# Exploring a minibinder for a Bacteroidales DUF4313 domain-containing protein

Target sequence, possibly one domain of the protein: METKTIIIEGREFNLIRFKNEWVFPFITTYECGLGSPIAFMLYYLVGDSLEYYTCVTVNLPECKRSAGCQFIDTNNNDSNILDWLEENKFGERTNRIGTSGFCTYPEFDFYKGEKFHEYKKMSENL

Starting minibinder, 65 residues: GMTREERIEYLFKEIEKVFEKIDELIDELEEVKLSPQERERIKEKIKELEREIEDLEDELVEALQ

Computed backbone of the complex, before any changes:
Amino acid sequence: METKTIIIEGREFNLIRFKNEWVFPFITTYECGLGSPIAFMLYYLVGDSLEYYTCVTVNLPECKRSAGCQFIDTNNNDSNILDWLEENKFGERTNRIGTSGFCTYPEFDFYKGEKFHEYKKMSENL
Amino acid sequence: GMTREERIEYLFKEIEKVFEKIDELIDELEEVKLSPQERERIKEKIKELEREIEDLEDELVEALQ
Repeated sequence: METKTIIIEGREFNLIRFKNEWVFPFITTYECGLGSPIAFMLYYLVGDSLEYYTCVTVNLPECKRSAGCQFIDTNNNDSNILDWLEENKFGERTNRIGTSGFCTYPEFDFYKGEKFHEYKKMSENL
Repeated sequence: GMTREERIEYLFKEIEKVFEKIDELIDELEEVKLSPQERERIKEKIKELEREIEDLEDELVEALQ
């Protein structure tokens, strides 16, 4: 996995490659829903700063969700986002889906990903 | 004692066990006949288990380094 480390305002960020961008996975939780629903965001490097790029997850509070898992917004993100997540060791897709309106969203098990835990810890220390 | 790899595997399994308990508690909250006090107790237990997950995650991150 290709990485690089930058320092912004005295804080260290370990960036990884997403397509042709350097990104930082920022991991937090949505406010709505039981079980601390994971929010997985990507910020990308623009000059000397990190700017919001996309939210990889979608929160579906009325949809049954397994603990430690979250739904992936395959509708508004790149078609290979699930492959990218698995390739970079953020977890494993499950066989479950969530439905909202006319869209379906695959469930992803983040807590099986070694890199998920590392970036969640880094995100909590920001 | 455990090897580093055995400890990592153990921690992943322990995290999974705690999530199974959380899933069971969430299923209980979907039952129709819970009082407000019963609902609050279950939510507090979920929060307690979430703190246990955080502790296991801290150990896992340490072992991964």

Two binder helices meet a site made of the target's loops at L34–S36 and K64–G68 and its largely helical stretch from Y111 to E124. All structures and outcomes here are computed, from assessments of the predicted interface, rather than measured.

Each design adds a mutation to the working design, the best so far, and is compared with it. Only improvements carry forward.

## 1. What does E50P do in helix 2?

Prediction: The design is far inferior by the score. Binder E50 rests against target G35 and hydrogen-bonds to the side chain and backbone of S36, whereas proline only grazes S36. Losing these bonds probably hurts, and proline may also strain the helix.

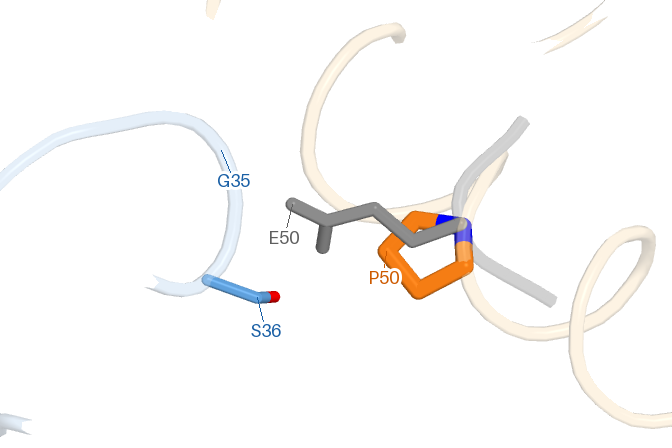
E50P near target G35 and S36, with the old side chain gray, the new one orange and target residues blue. These views use one predicted model apiece and draw its polar contacts as dashes; a bond that most other predictions lack is treated as absent in the text.

## 2. How does L64G fare at the end of helix 2?

Prediction: Modelled affinity falls sharply. Binder L64 lies against target E114, while glycine keeps no lasting contact. Even a charged target residue offers carbon atoms to pack against, and covering them appears valuable.

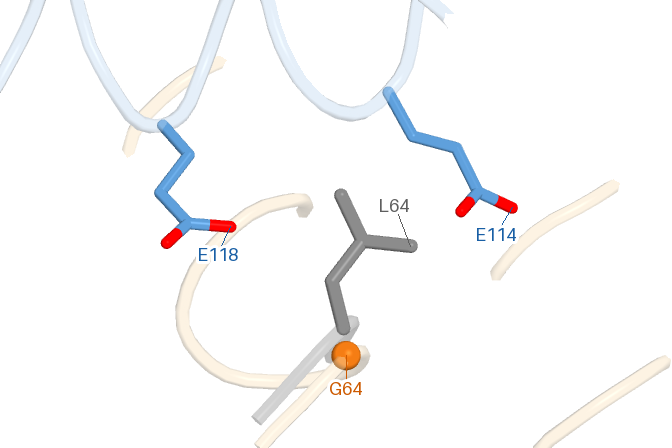
L64G beside target E114 and E118.

## 3. What follows from E50N?

Prediction: The design is much less likely to bind, by the model. The binder adopts another pose, with asparagine touching target L34 and hydrogen-bonding to the G35 backbone. The bonds to target S36 disappear, perhaps because the shorter side chain lacks the reach.

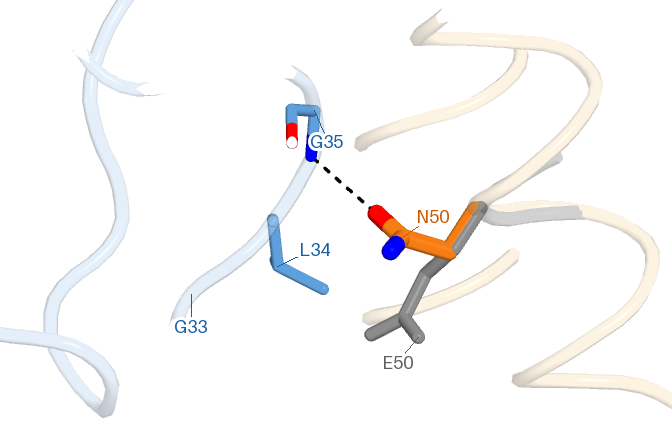
E50N near target G33, L34 and G35, with the old binder overlaid on the new pose.

## 4. What happens with L64Y?

Prediction: The computed effect is strongly negative. Where leucine sits against target E114, the tyrosine variant has no reliably predicted pose. The ring may be too bulky, but there are no dependable contacts to confirm this.

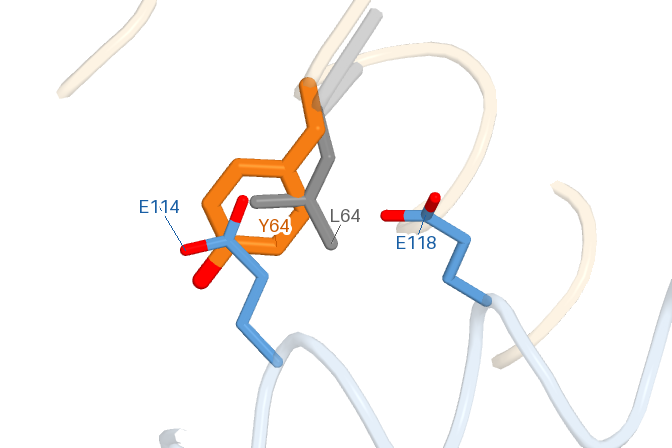
L64Y alongside target E114 and E118.

## 5. How does E50Y compare?

Prediction: The design is about level by the score, so E50 stays. Tyrosine gives up the bonds to target S36, but lies against G35 and hydrogen-bonds to its backbone. Reaching this loop with both packing and a polar group may matter more than charge.

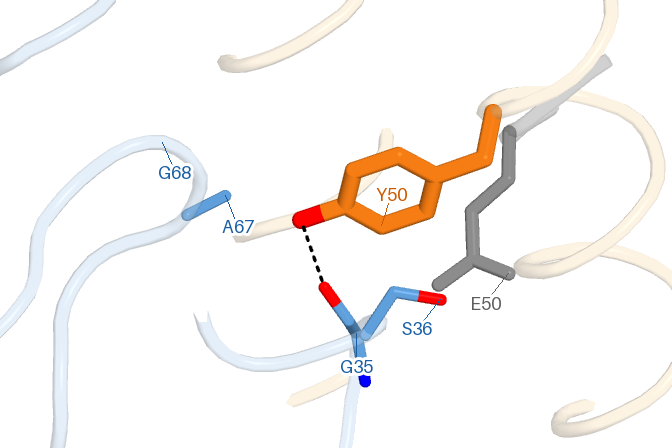
E50Y among target G35, S36, A67 and G68.

## 6. What does E57W do in helix 2?

Prediction: Modelled affinity falls steeply. Binder E57 hydrogen-bonds to target H117 and forms a salt bridge with K120. Tryptophan instead meets target L34, C63 and K64 in a changed pose, suggesting that glutamate helps position the binder.

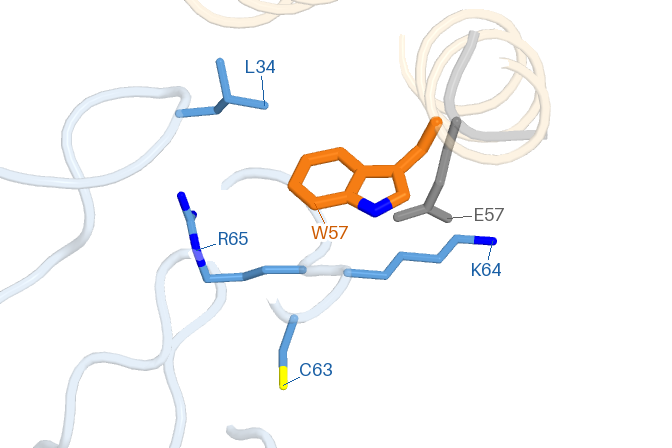
E57W near target L34, C63, K64 and R65, with the old binder overlaid on the new pose.

## 7. What does F19I do in helix 1?

Prediction: The design is superior by the score, and F19I enters the working design. Isoleucine keeps phenylalanine's contacts with target A67 and Y111 but leaves G68. Binder D23 gains a hydrogen bond to target S66, and binder L64 reaches target E118. Some packing is lost, between binder I15 and target Y111 and between binder D23 and target A67. The smaller side chain may let the helices settle more favorably.

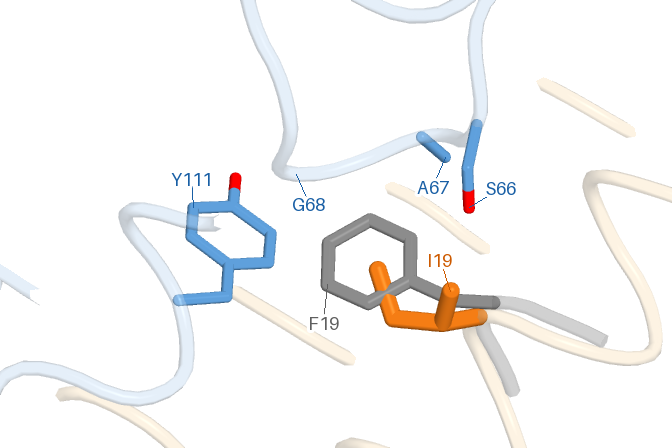
F19I among target S66, A67, G68 and Y111.

## 8. What follows from E57D?

Prediction: Modelled affinity falls. Aspartate retains the hydrogen bond to target H117 and the salt bridge to K120. It loses glutamate's salt bridge to target K121 and its packing against H117, K120 and K121, so length seems to matter alongside charge.

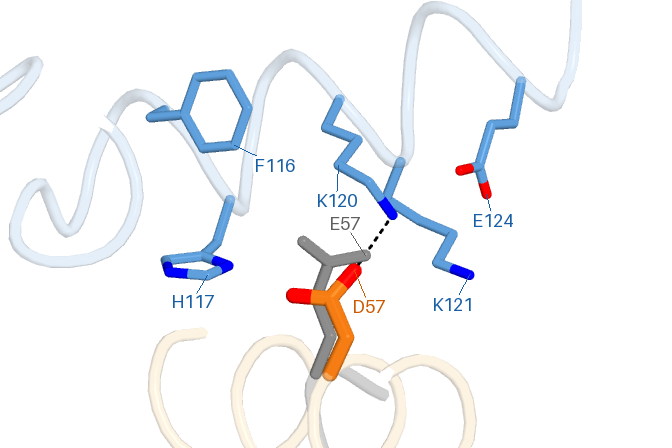
E57D facing target H117, K120, K121 and E124.

## 9. What happens with K33P in the binder's loop?

Prediction: The computed effect is roughly neutral, and K33 stays. Neither side chain holds a contact with the target, which probably explains the tolerance.

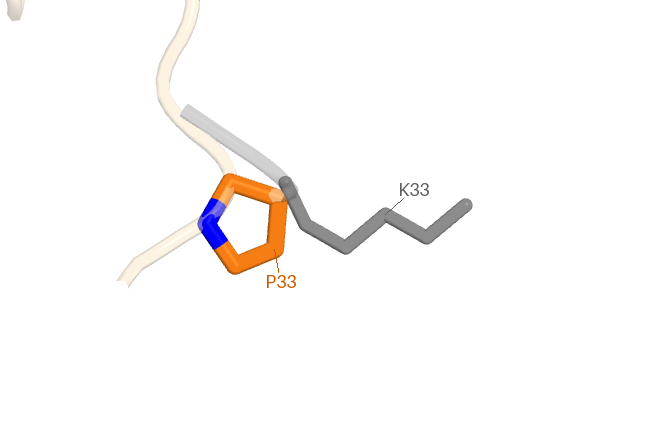
K33P, with no target residue near enough to draw.

## 10. How does F12V fare in helix 1?

Prediction: The design is far inferior by the score. The ring of binder F12 spans target K112, E114 and H117, while valine reaches only K112. Binder I8 and I15 gain packing, but binder I22, D23 and E50 lose interactions with the target's loops. The ring may therefore help seat the whole binder.

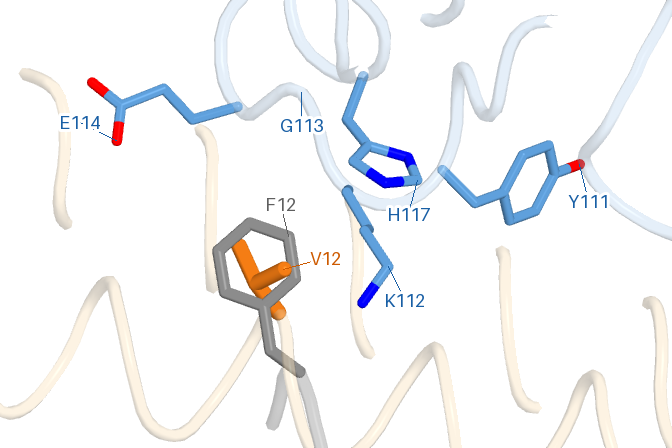
F12V beside target Y111, K112, E114 and H117.

## 11. How does I26F fare in helix 1?

Prediction: Modelled affinity rises, and I26F joins F19I in the working design. Isoleucine touches only target L34, whereas phenylalanine also covers G35 and A67. Binder I15 regains target Y111 as well. The larger hydrophobic side chain appears to fill space between the target's loops.

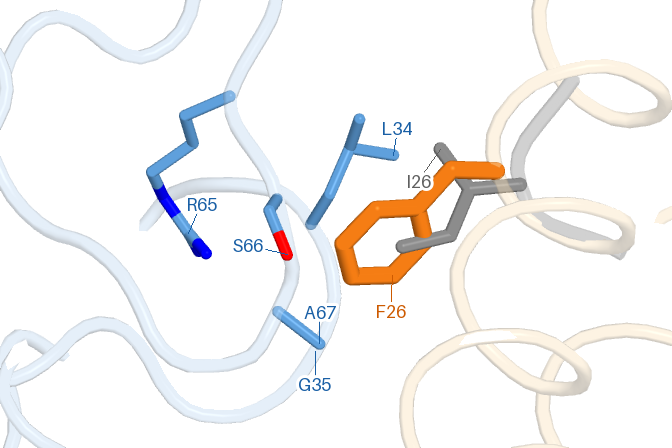
I26F among target L34, G35, S66 and A67.

## 12. What is the effect of L64K?

Prediction: The design is less likely to bind, by the model. The new lysine stays against target E114 and adds a salt bridge to it, but loses leucine's contact with target E118. Binder I15 and V61 also part from target Y111 and H117, respectively. The charge pair apparently cannot repay the lost packing.

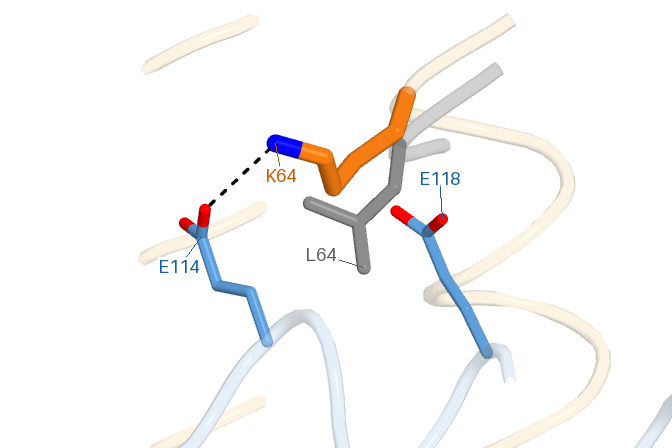
L64K next to target E114 and E118.

## 13. What does D23A do in helix 1?

Prediction: The computed effect is negative. Binder D23 hydrogen-bonds to target S66 and the A67 backbone, while alanine merely brushes A67. Binder I15 also leaves target Y111. This loop seems to favor a hydrogen-bond acceptor, which a methyl group cannot supply.

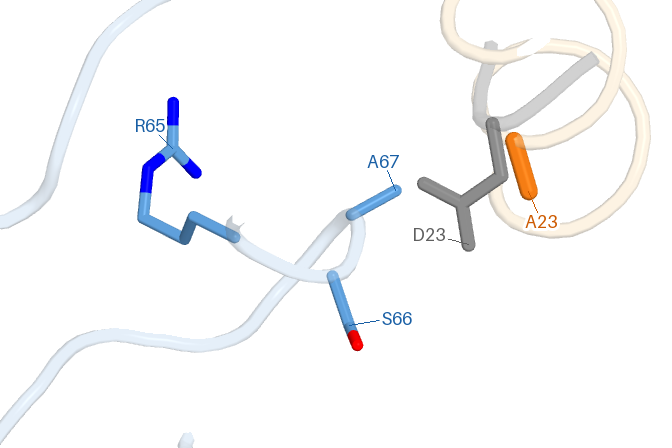
D23A beside target R65, S66 and A67.

## 14. How does F26N compare?

Prediction: Modelled affinity drops greatly. Asparagine only skims target L34, replacing the ring's broad contact with L34, G35 and A67. Binder E50 loses its hold on target G35 and the S36 backbone, and binder I15 leaves target Y111. Hydrophobic bulk here probably supports neighboring contacts too.

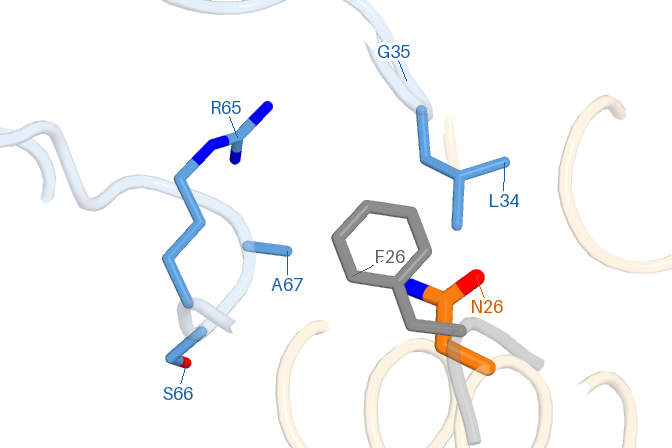
F26N among target L34, G35, S66 and A67.

## 15. What happens with L60Q in helix 2?

Prediction: The design is much less likely to bind, by the model. Glutamine touches target H117 as leucine does, but binder V61 loses that histidine and binder I15 loses target Y111. These changes hardly explain so large a penalty. Burying a polar amide may contribute.

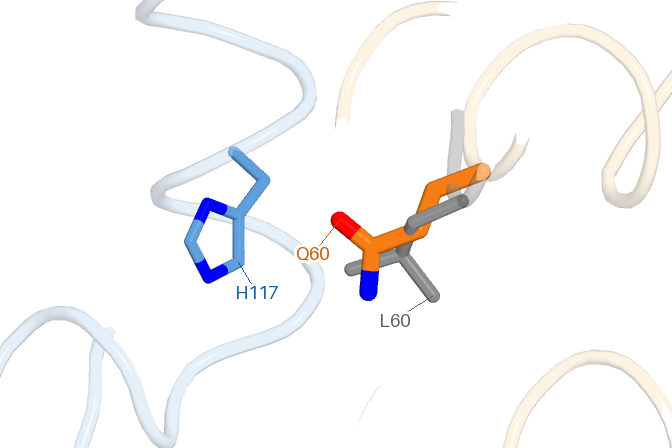
L60Q beside target H117.

## 16. What follows from V61Q in helix 2?

Prediction: The design is inferior by the score. Glutamine trades valine's contact with target H117 for E118 and K121. Binder E54 loses its salt bridge to target K120, while binder I15 and L64 lose target Y111 and E118, respectively. A compact nonpolar side chain seems to fit better.

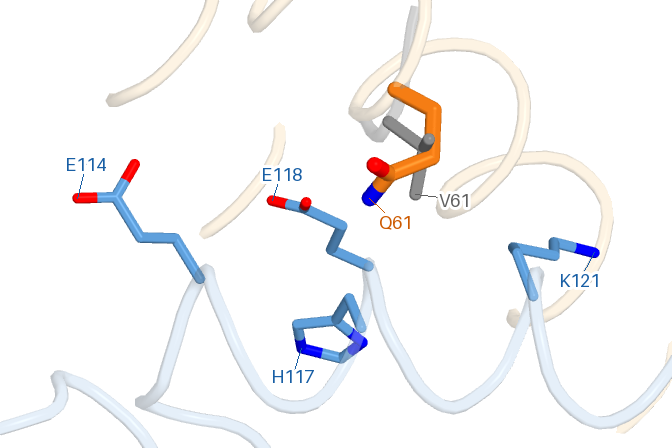
V61Q near target E114, H117, E118 and K121.

## 17. What is the effect of I19W?

Prediction: The computed effect is strongly negative. Tryptophan contacts target A67 and Y111 just as isoleucine does, but binder D23 loses its hydrogen bond to target S66. That bond is also absent with phenylalanine at position 19, suggesting that large rings disturb the fit against this loop.

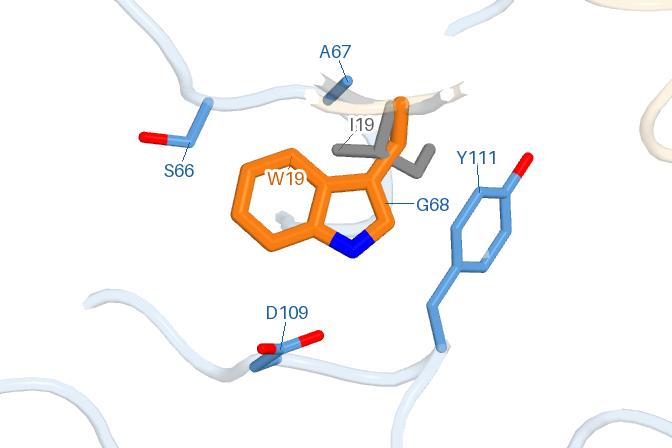
I19W among target S66, A67, G68 and Y111.

## Which design is best overall?

The design carrying F19I and I26F is far superior to the start by the score, and its interface is predicted with confidence.

Final sequence: GMTREERIEYLFKEIEKVIEKIDELFDELEEVKLSPQERERIKEKIKELEREIEDLEDELVEALQ

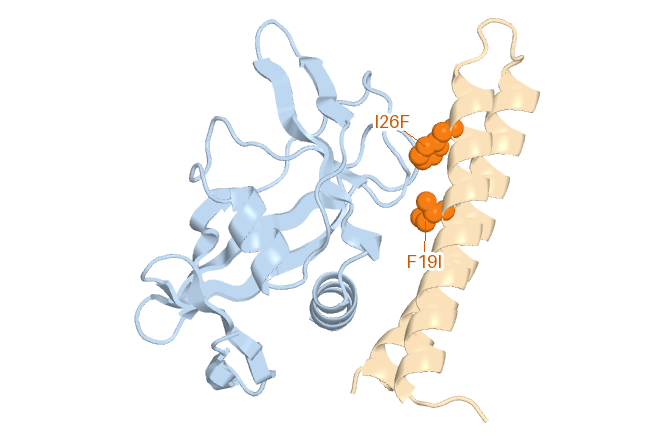
The final complex, with the target pale blue, the binder pale orange and the side chains changed by F19I and I26F as orange spheres.

## What does this target want from a binder?

On helix 1, the predictions favor hydrophobic side chains sized to their positions. Binder F12 spreads a ring over target K112, E114 and H117, and binder F26 does so over target L34, G35 and A67. Binder position 19, against target A67 and Y111, does better with isoleucine than with either ring tried. On helix 2, nonpolar L60, V61 and L64 are favored over the target's H117, E114 and E118 patch.

Around this packing, the predictions favor polar groups with enough reach: binder D23 for target S66 and A67, glutamate or tyrosine at binder position 50 for the target's G35–S36 loop, and binder E57 for target H117 and K120. Binder D27, E54 and D58 pair with target lysines, although no mutation tests them.

The changes to avoid, by the model, are smaller side chains at binder positions 12, 23, 26 and 57, large rings at 19, 57 and 64, proline or asparagine at 50, glutamine at 60 or 61, and glycine or lysine at 64.